# Antibody side chains at a strand and loop of a bacterial ribonuclease P protein

A lysine near the end of a strand marked this site on the protein component of bacterial ribonuclease P, offering an antibody Fv a charge, a long aliphatic stem and an accessible backbone. All structures and binding effects described here were computed, and none was measured.

Target sequence: MKFETLKRKSDFSRVIKEGSCKRDKYLTLYIFKKAETFGLVRIGLGVSKKIGGAVLRNRIKRVLREALRKVEIKSYNNLDILILVKLDIVTASFLEIKNKLEYSLNSFLTGQL

Starting Fv: VH: EVQLQQSGPVLVKPGASVKISCKASGYTFIMEYTHWVRQSNGKSLEWIGRIYMKTGKTSYKHNFKDKASLTVDKSSSTAYMELHSLTSEDSAVYYCARDNIDYWGQGTTLTVSS VL: QAVVTQESALTTSPGETVTLTCRSSTGAITERRPANWVQEKPDHLFTGLIAGTKNRVPGVPARFSGSLIGDKAALTITGAQTEDEAIYFCALYHKNQYVFGGGTKLTVL

Folding the sequences together gives this model.
């Protein structure tokens, strides 16, 4: 999917506070549907220093961005998404990450959970 | 084929309250906003407020804060607007609209007569 | 508070191209500050045409297009039809609420 980077601290806070949350083994996912008109998907990535050094964290971010580009979200836009990475992510394959993201995002959009 | 079906026309006396319904069909979208808008006497459209269907969280235009109360029944995909302490100035056609105001209900005519 | 300004009325003929404009008192309309277009036909029939300045709502005829012209939003009807005679509202999402223009009455003769 196409998306931009979620940048502002106030936008992160809003997504956490007002968005829907789903947790799994690898990720904590927050999704907030903006009430604004037809708009953009914006994605923020949080990778804790507890996971490892900067090289590892940047590699994890790159893998997540590539996985997100392969995710298909139909009929929805104007989302702010925050993805917080858990320690267990280092054991996940690319396909596991991509499938988990796709399932979780589409579950929010279809009204499951 | 998204459809928004509103409740029928209402005639009431000043001081009454009414509750208008807006049922969504086609797809069930709990990650959707429902907006409420009115049109009085051929004037421009006036936004009243919105409700997030998933959580029931509301936002109102300031002058409607004490006039309107928005609620949702998620299981039936139905939004409600209750209008309080009605006066003749509240006589209008009231509409619900989805998210980007792309799909509109058919309107509910409210007449407040002395 | 934002004021949304539209032409009060425009007249066109079948087959002609007509452009309606929408301006905000609070600044330029942009991709980040978009406008929506809504059509009102007789007996209070409201239909969304354009969302997010340029995105045609599914099922809306291709003759309707939305764009930016300078700091304004524009609705263009390319090859107007008699059934396009209606009132066209512009709406902005500003400070967490929709603000509507006064509407443009389009006559197709």
């Amino acid at each position: 999917m196409k998306f931009e980077t979620l940048k502002r601290k106030s936008d992160f806070s809003r997504v956490i506070k007002e968005g829907s949350c789903k947790r799994d083994k690898y990720l904590t996912l927050y999704i907030f549907k903006k009430a604004e008109t037809f708009g953009l998907v914006r994605i923020g990535l949080g990778v804790s220093k507890k996971i490892g050094g900067a090289v590892l964290r940047n590699r994890i971010k790159r893998v997540l961005r590539e996985a997100l580009r392969k995710v298909e979200i139909k009929s929805y836009n104007n989302l702010d998404i925050l993805i917080l990475v858990k320690l267990d992510i280092v054991t996940a394959s690319f396909l596991e990450i991509k499938n988990k993201l796709e399932y979780s995002l589409n579950s929010f959009l279809t009204g499951q959970l | 084929e998204v459809q928004l079906q509103q409740s029928g026309p209402v005639l009431v006396k000043p001081g009454a309250s009414v509750k208008i319904s807006c049922k969504a069909s086609g797809y069930t979208f709990i990650m959707e906003y429902t907006h409420w808008v009115r049109q009085s006497n051929g004037k421009s459209l006036e936004w009243i407020g919105r409700i997030y269907m998933k959580t029931g969280k509301t936002s109102y235009k300031h002058n409607f804060k004490d006039k309107a109360s928005l609620t949702v029944d998620k299981s039936s995909s139905t939004a409600y607007m209750e209008l309080h302490s009605l006066t003749s100035e509240d006589s209008a056609v009231y509409y619900c609209a989805r998210d980007n105001i792309d799909y509109w209900g058919q309107g509910t005519t409210l007449t407040v007569s002395s | 508070q934002a004021v949304v300004t539209q032409e009060s009325a425009l007249t066109t003929s079948p087959g002609e191209t007509v452009t309606l404009t929408c301006r905000s008192s609070t600044g330029a309309i942009t991709e980040r500050r978009p406008a929506n277009w809504v059509q009102e036909k007789p007996d209070h029939l409201f239909t969304g045409l354009i969302a997010g300045t340029k995105n045609r709502v599914p099922g809306v005829p291709a003759r309707f297009s939305g764009s930016l012209i300078g700091d304004k939003a524009a609705l263009t009807i390319t090859g107007a039809q008699t059934e396009d005679e209606a009132i066209y509202f512009c709406a902005l999402y500003h400070k967490n609420q929709y603000v509507f223009g006064g509407g443009t009455k389009l006559t197709v003769l």

Numbering runs sequentially along each chain, not by an antibody scheme. Initially, target K33 formed a salt bridge with heavy D99, accepted packing from heavy M31 and hydrogen-bonded through its backbone to heavy Y33. Each design was made from, and compared with, the incumbent, the best design up to that point.

## The CDR1 and CDR2 loops of both chains

Light R32I was expected to hurt binding. The CDR-L1 arginine had only grazed target E4 and L40, yet the isoleucine design could not be placed reliably on the target. Such marginal contacts left the loss unexplained.

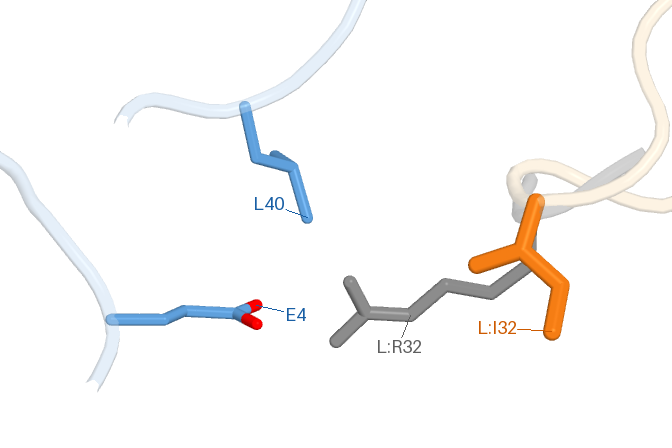
Light R32I, overlaid on the earlier design's pose near target E4 and L40, with the old side chain gray, the new one orange and target residues blue. Only one of the repeated predictions is pictured each time, with dashes for its possible hydrogen bonds; the description keeps to bonds found in a majority of the models.

Heavy H35I scored above the starting design and became the incumbent. Neither side chain at this CDR-H1 position touched the target consistently. Elsewhere, heavy E32 gained packing and a salt bridge with target K33, and heavy Y52 gained a hydrogen bond to the backbone of target E18, while heavy K57 lost its salt bridge to E18. The isoleucine may have acted indirectly by settling the loops.

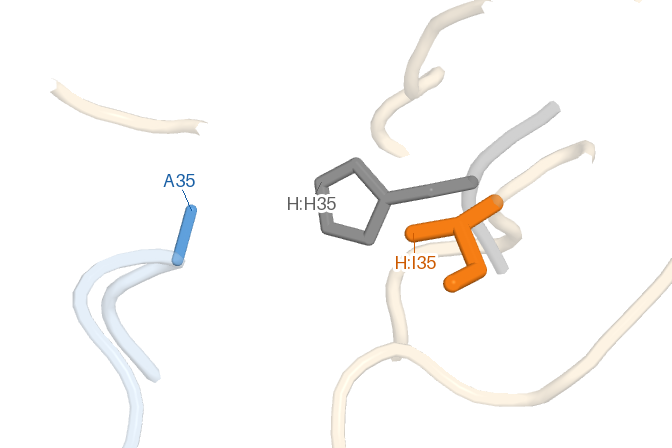
Heavy H35I near target A35.

The double swap heavy Y52K/light N55S was expected to reduce affinity. In CDR-H2, Y52 had bonded to the target E18 backbone and rested on target F32; in CDR-L2, N55 had lain against target Y76. No dependable binding mode emerged, and this design could not apportion the loss between the swaps.

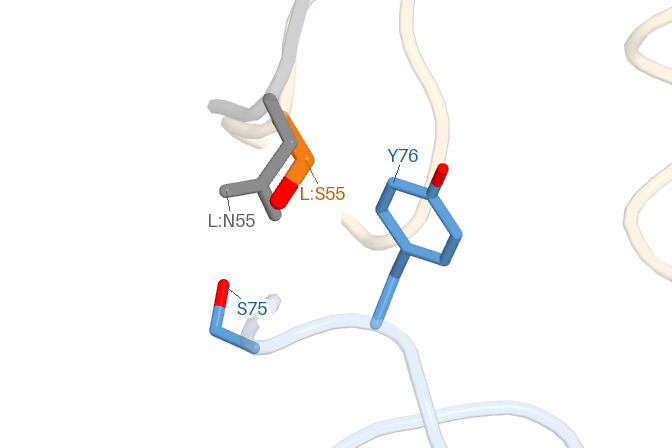
Light N55S, superimposed on the earlier design's pose beside target S75 and Y76.

Light N36M also scored below the incumbent, with an uncertain placement. This CDR-L1 asparagine had merely brushed target F38, so the cause may have lain in fitting a longer, nonpolar side chain within the Fv.

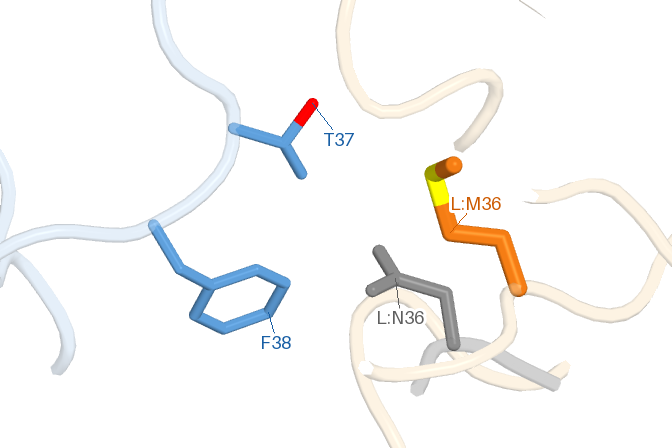
Light N36M near target T37 and F38.

Heavy Y33G was expected to reduce affinity sharply. The CDR-H1 tyrosine had packed along target K33, K34 and A35 and hydrogen-bonded to the K33 backbone. Glycine removed the whole side chain, which probably explained why no reliable complex was found.

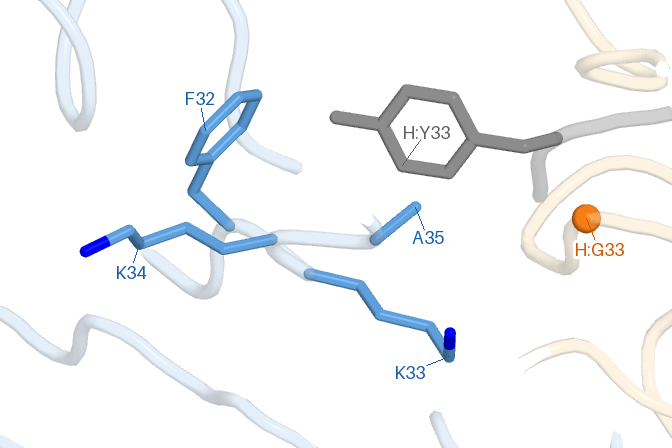
Heavy Y33G beside target F32, K33, K34 and A35.

Heavy Y52K, on its own, scored far below the incumbent and yielded no settled pose. A flexible lysine was presumably a poor substitute for a ring that both covered target F32 and presented a hydroxyl near the target E18 backbone.

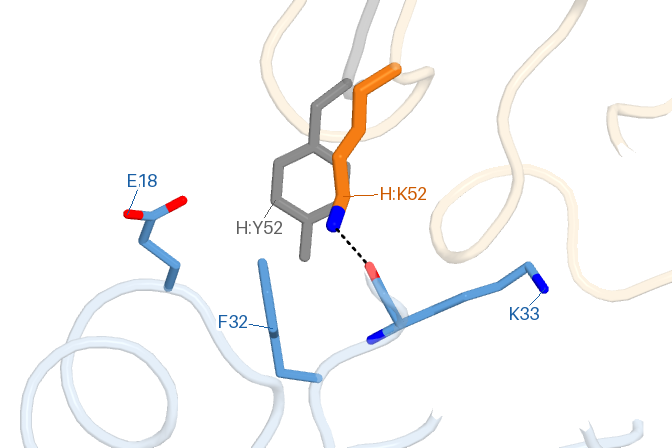
Heavy Y52K with target E18, F32 and K33.

## The heavy chain around target S20 and K33

Heavy I30T/M31I was expected to enhance affinity, and both CDR-H1 swaps were carried forward. Heavy I30 had made no lasting contact, whereas threonine hydrogen-bonded to target S20 through both side chain and backbone. Heavy M31 had rested on target F108, and its replacement packed on target I31 and L109. Heavy K54 also gained packing on target G19, and heavy D99 a backbone hydrogen bond to target K33. A hydroxyl facing serine and a branched hydrocarbon facing a greasy patch both made chemical sense, but neither swap could be credited separately.

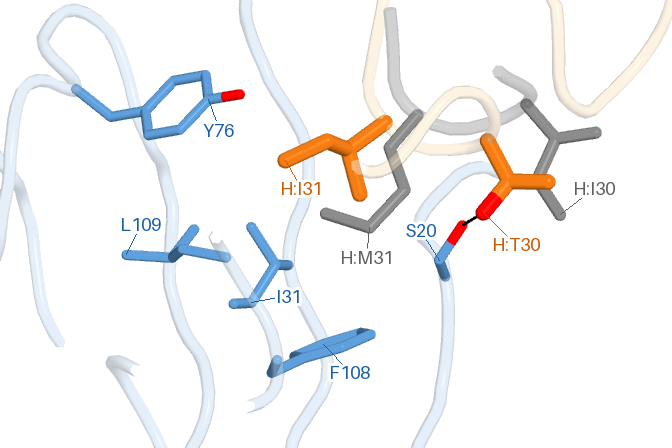
Heavy I30T/M31I with target S20, I31, Y76, F108 and L109.

Heavy K54N was expected to help further and gave the next incumbent. The CDR-H2 lysine had stretched over target E18, G19 and S20, bonding to the G19 backbone. Asparagine bonded to the backbones of both E18 and G19 and still packed on S20, although heavy T30 lost its backbone bond to that serine. A short amide appeared to suit these exposed peptide groups better than a long, charged chain.

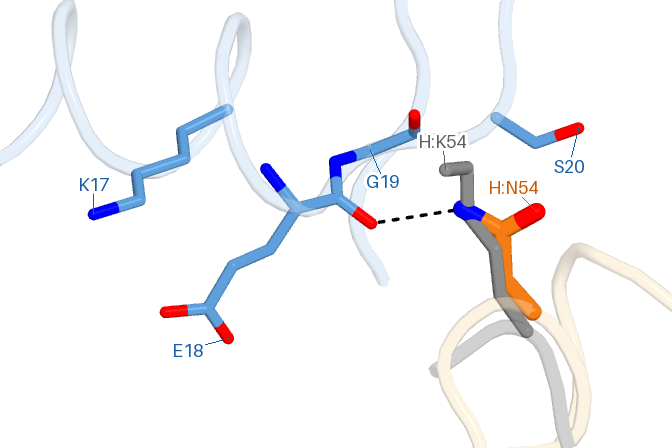
Heavy K54N beside target K17, E18, G19 and S20.

Heavy Y27F scored about level with the incumbent and was not kept. The CDR-H1 tyrosine had skimmed target T110, and phenylalanine skimmed T110 and G111, suggesting that the hydroxyl contributed little.

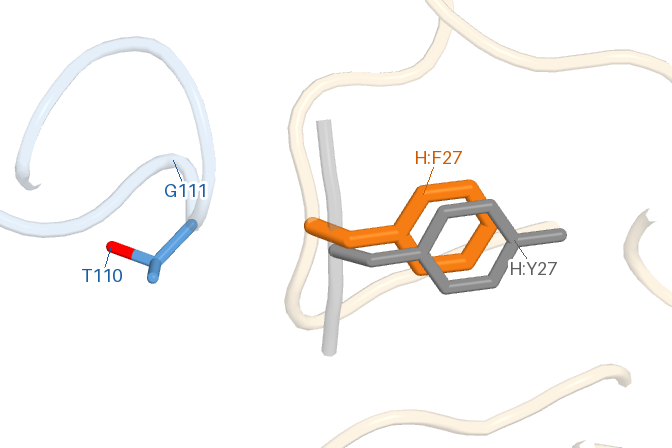
Heavy Y27F near target T110 and G111.

Heavy T30K was expected to hurt. Lysine still lay against target S20 but lacked threonine's hydrogen bond, and heavy N54 lost its packing on the same serine. The position seemed to call for a compact polar partner.

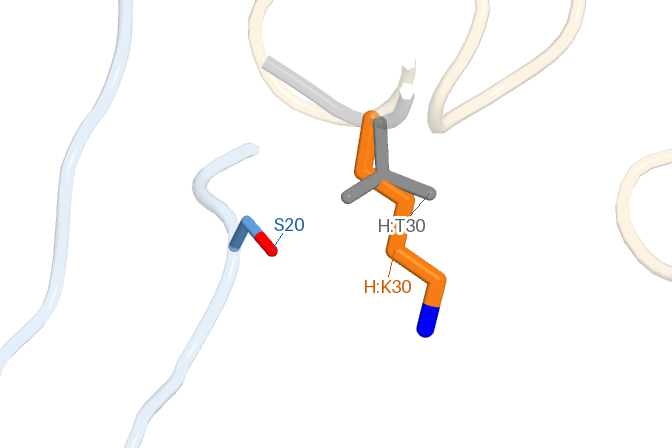
Heavy T30K beside target S20.

For heavy E32W, affinity was expected to fall. Tryptophan kept this CDR-H1 position packed on target K33 and reached target N77, but gave up the glutamate's salt bridge. Heavy Y33 lost its bond to the K33 backbone, heavy D99 its packing on K33, and heavy N54 its packing on target S20. Added bulk apparently displaced neighbours without making up for the charge.

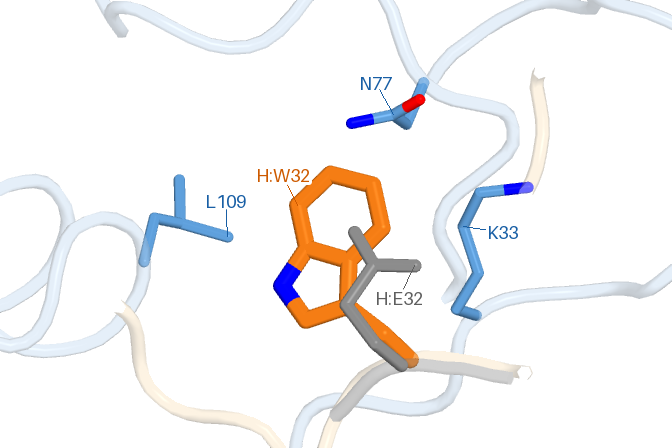
Heavy E32W with target K33, N77 and L109.

Heavy Y33N scored far below the incumbent. Asparagine scarcely reached target K33, forfeiting the tyrosine's hydrogen bond and its packing on K33 and A35. Heavy R50, N54 and D99 lost packing too, while heavy N100, heavy D102 and light A51 found target Y76. The Fv seemed to have shifted once the ring was gone, and the new contacts did not compensate.

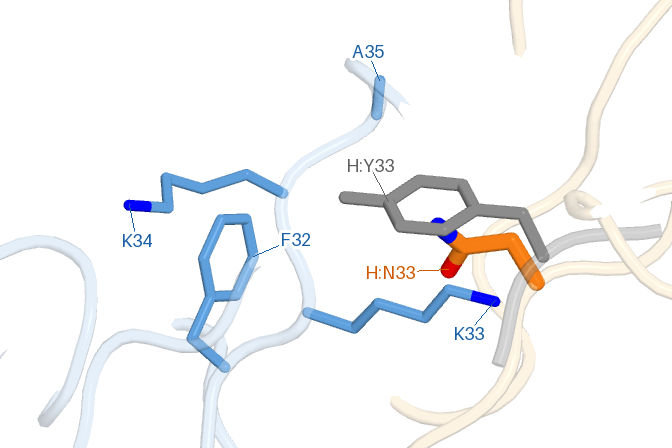
Heavy Y33N beside target F32, K33, K34 and A35.

Heavy M53N was expected to enhance affinity and was adopted. Neither residue at this CDR-H2 position held a contact with the target, but heavy D99 picked up a salt bridge with target K33. Any benefit was probably indirect, perhaps through loop shape.

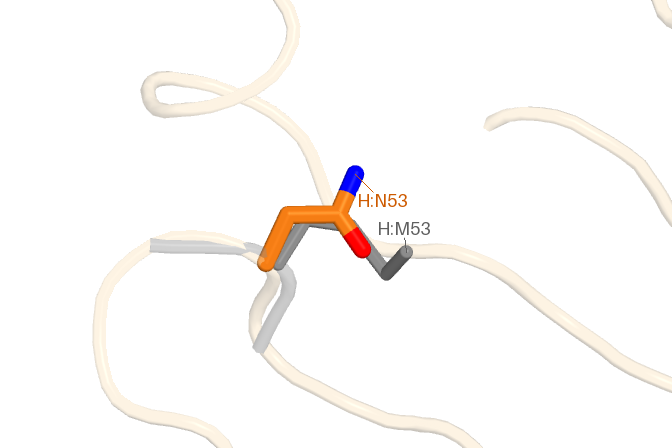
Heavy M53N, with no target residue close enough to be drawn.

Heavy T30Y was expected to hurt considerably. The ring packed on target S20 and F108, but the hydrogen bond to S20 disappeared. So did the packing of heavy I31 on target I31, heavy N54 on target S20 and heavy D99 on target K33. As with lysine, a larger residue appeared to crowd this spot.

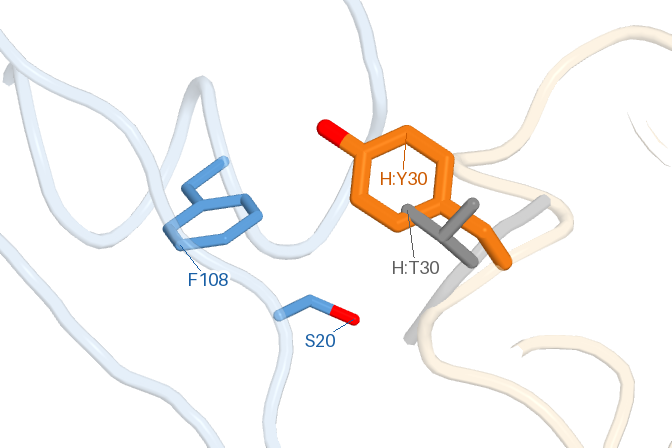
Heavy T30Y with target S20 and F108.

## The rim of the interface and CDR-H1

Heavy Y27G scored below the incumbent. The faint contacts with target T110 and G111 persisted and heavy N100 gained packing on target T37, but target K33 lost its packing with heavy E32 and its salt bridge with heavy D99. Since phenylalanine had been tolerated, the ring probably served to support CDR-H1.

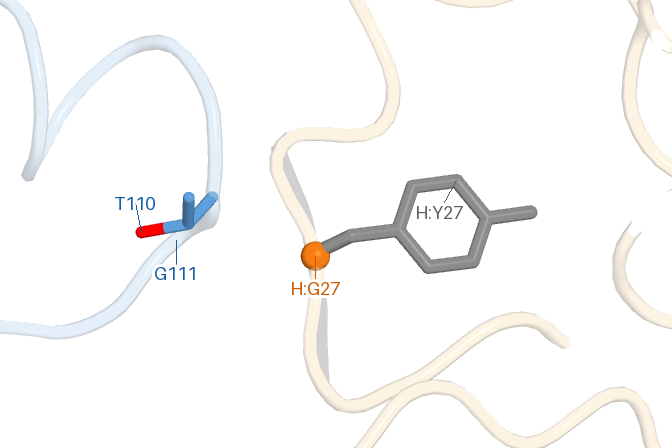
Heavy Y27G near target T110 and G111.

With light R32W, a large drop in affinity was expected. Tryptophan packed on target F38, which arginine had only grazed, so the contacts did not account for the result. Both hydrophobic replacements here had fared poorly, hinting at a preference for a charged or polar residue.

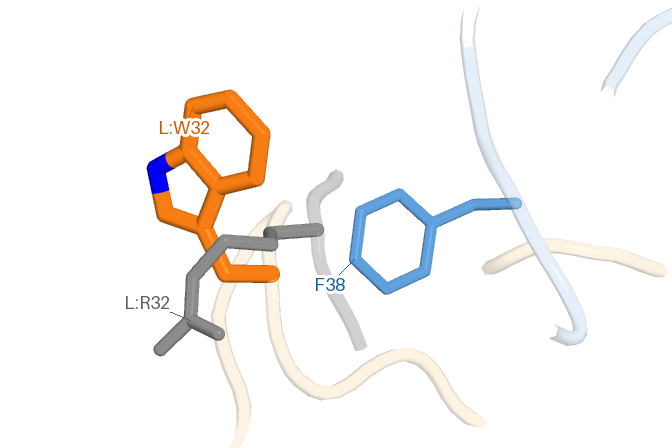
Light R32W beside target F38.

Heavy T30I/Y33T scored far below the incumbent and produced no trustworthy pose. It removed the threonine that bonded to target S20 and the tyrosine that spanned target K33 to A35. The effects could not be separated, though the loss matched those seen with other small residues at heavy position 33.

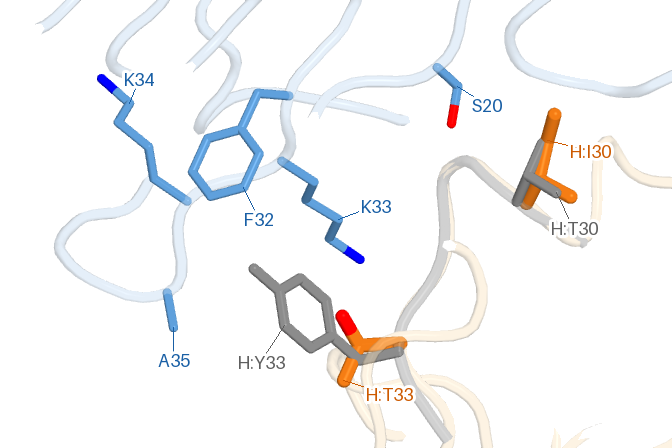
Heavy T30I/Y33T with target S20, F32, K33, K34 and A35.

Light N55P was expected to leave affinity roughly unchanged, and the incumbent stood. Neither residue engaged the target steadily in this background. Heavy E32 gained a hydrogen bond to target Y76, while heavy D99 lost its packing and salt bridge with target K33, changes that may have offset each other.

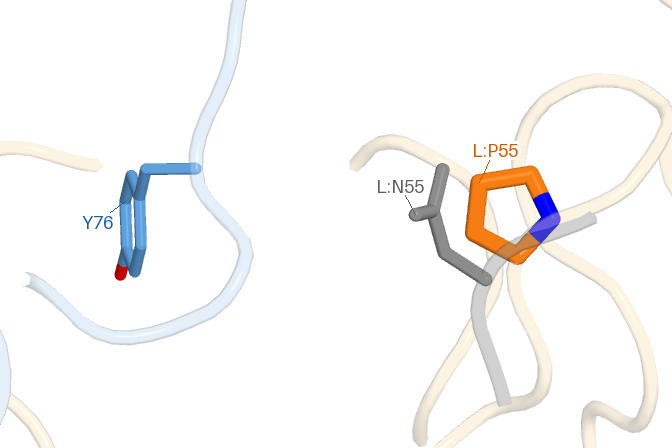
Light N55P near target Y76.

## What the target asked of a binder

The best design carried heavy I30T/M31I/H35I/M53N/K54N with an unchanged light chain. It scored far above the start, and its interface was predicted with confidence.

Final Fv: VH: EVQLQQSGPVLVKPGASVKISCKASGYTFTIEYTIWVRQSNGKSLEWIGRIYNNTGKTSYKHNFKDKASLTVDKSSSTAYMELHSLTSEDSAVYYCARDNIDYWGQGTTLTVSS VL: QAVVTQESALTTSPGETVTLTCRSSTGAITERRPANWVQEKPDHLFTGLIAGTKNRVPGVPARFSGSLIGDKAALTITGAQTEDEAIYFCALYHKNQYVFGGGTKLTVL

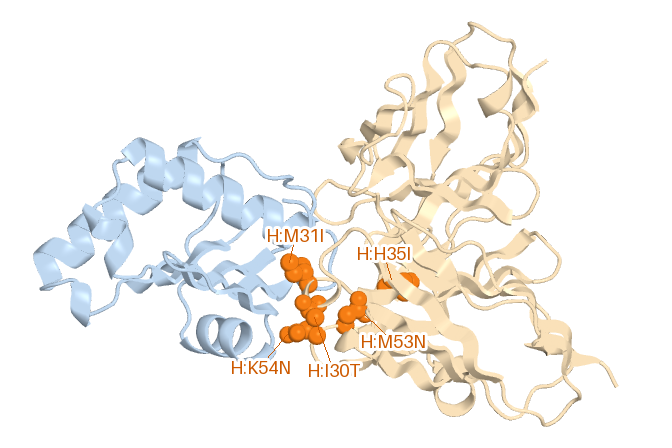
The final complex, with the target pale blue, the binder pale orange and side chains that differ from the start as orange spheres.

The predictions favored a heavy chain built around target K33. They preferred tyrosine at heavy 33, lying along target K33 to A35, and an acid at heavy 32, with heavy D99 supplying a second salt bridge in the final model. Along target E18 to S20, they favored tyrosine at heavy 52, which also covered target F32, and short hydrogen-bonding residues: asparagine at heavy 54 and threonine at heavy 30. Isoleucine at heavy 31 fitted the patch of target I31, F108 and L109, though it was never tested alone. Behind the contact surface, they favored an aromatic ring at heavy 27, isoleucine at heavy 35 and asparagine at heavy 53.

The predictions disfavored small residues at heavy 33, lysine at heavy 52, long or bulky side chains at heavy 30, tryptophan at heavy 32, and hydrophobic swaps at light 32 and 36. Extra aromatic packing repeatedly failed to improve predicted binding when it replaced a polar side chain.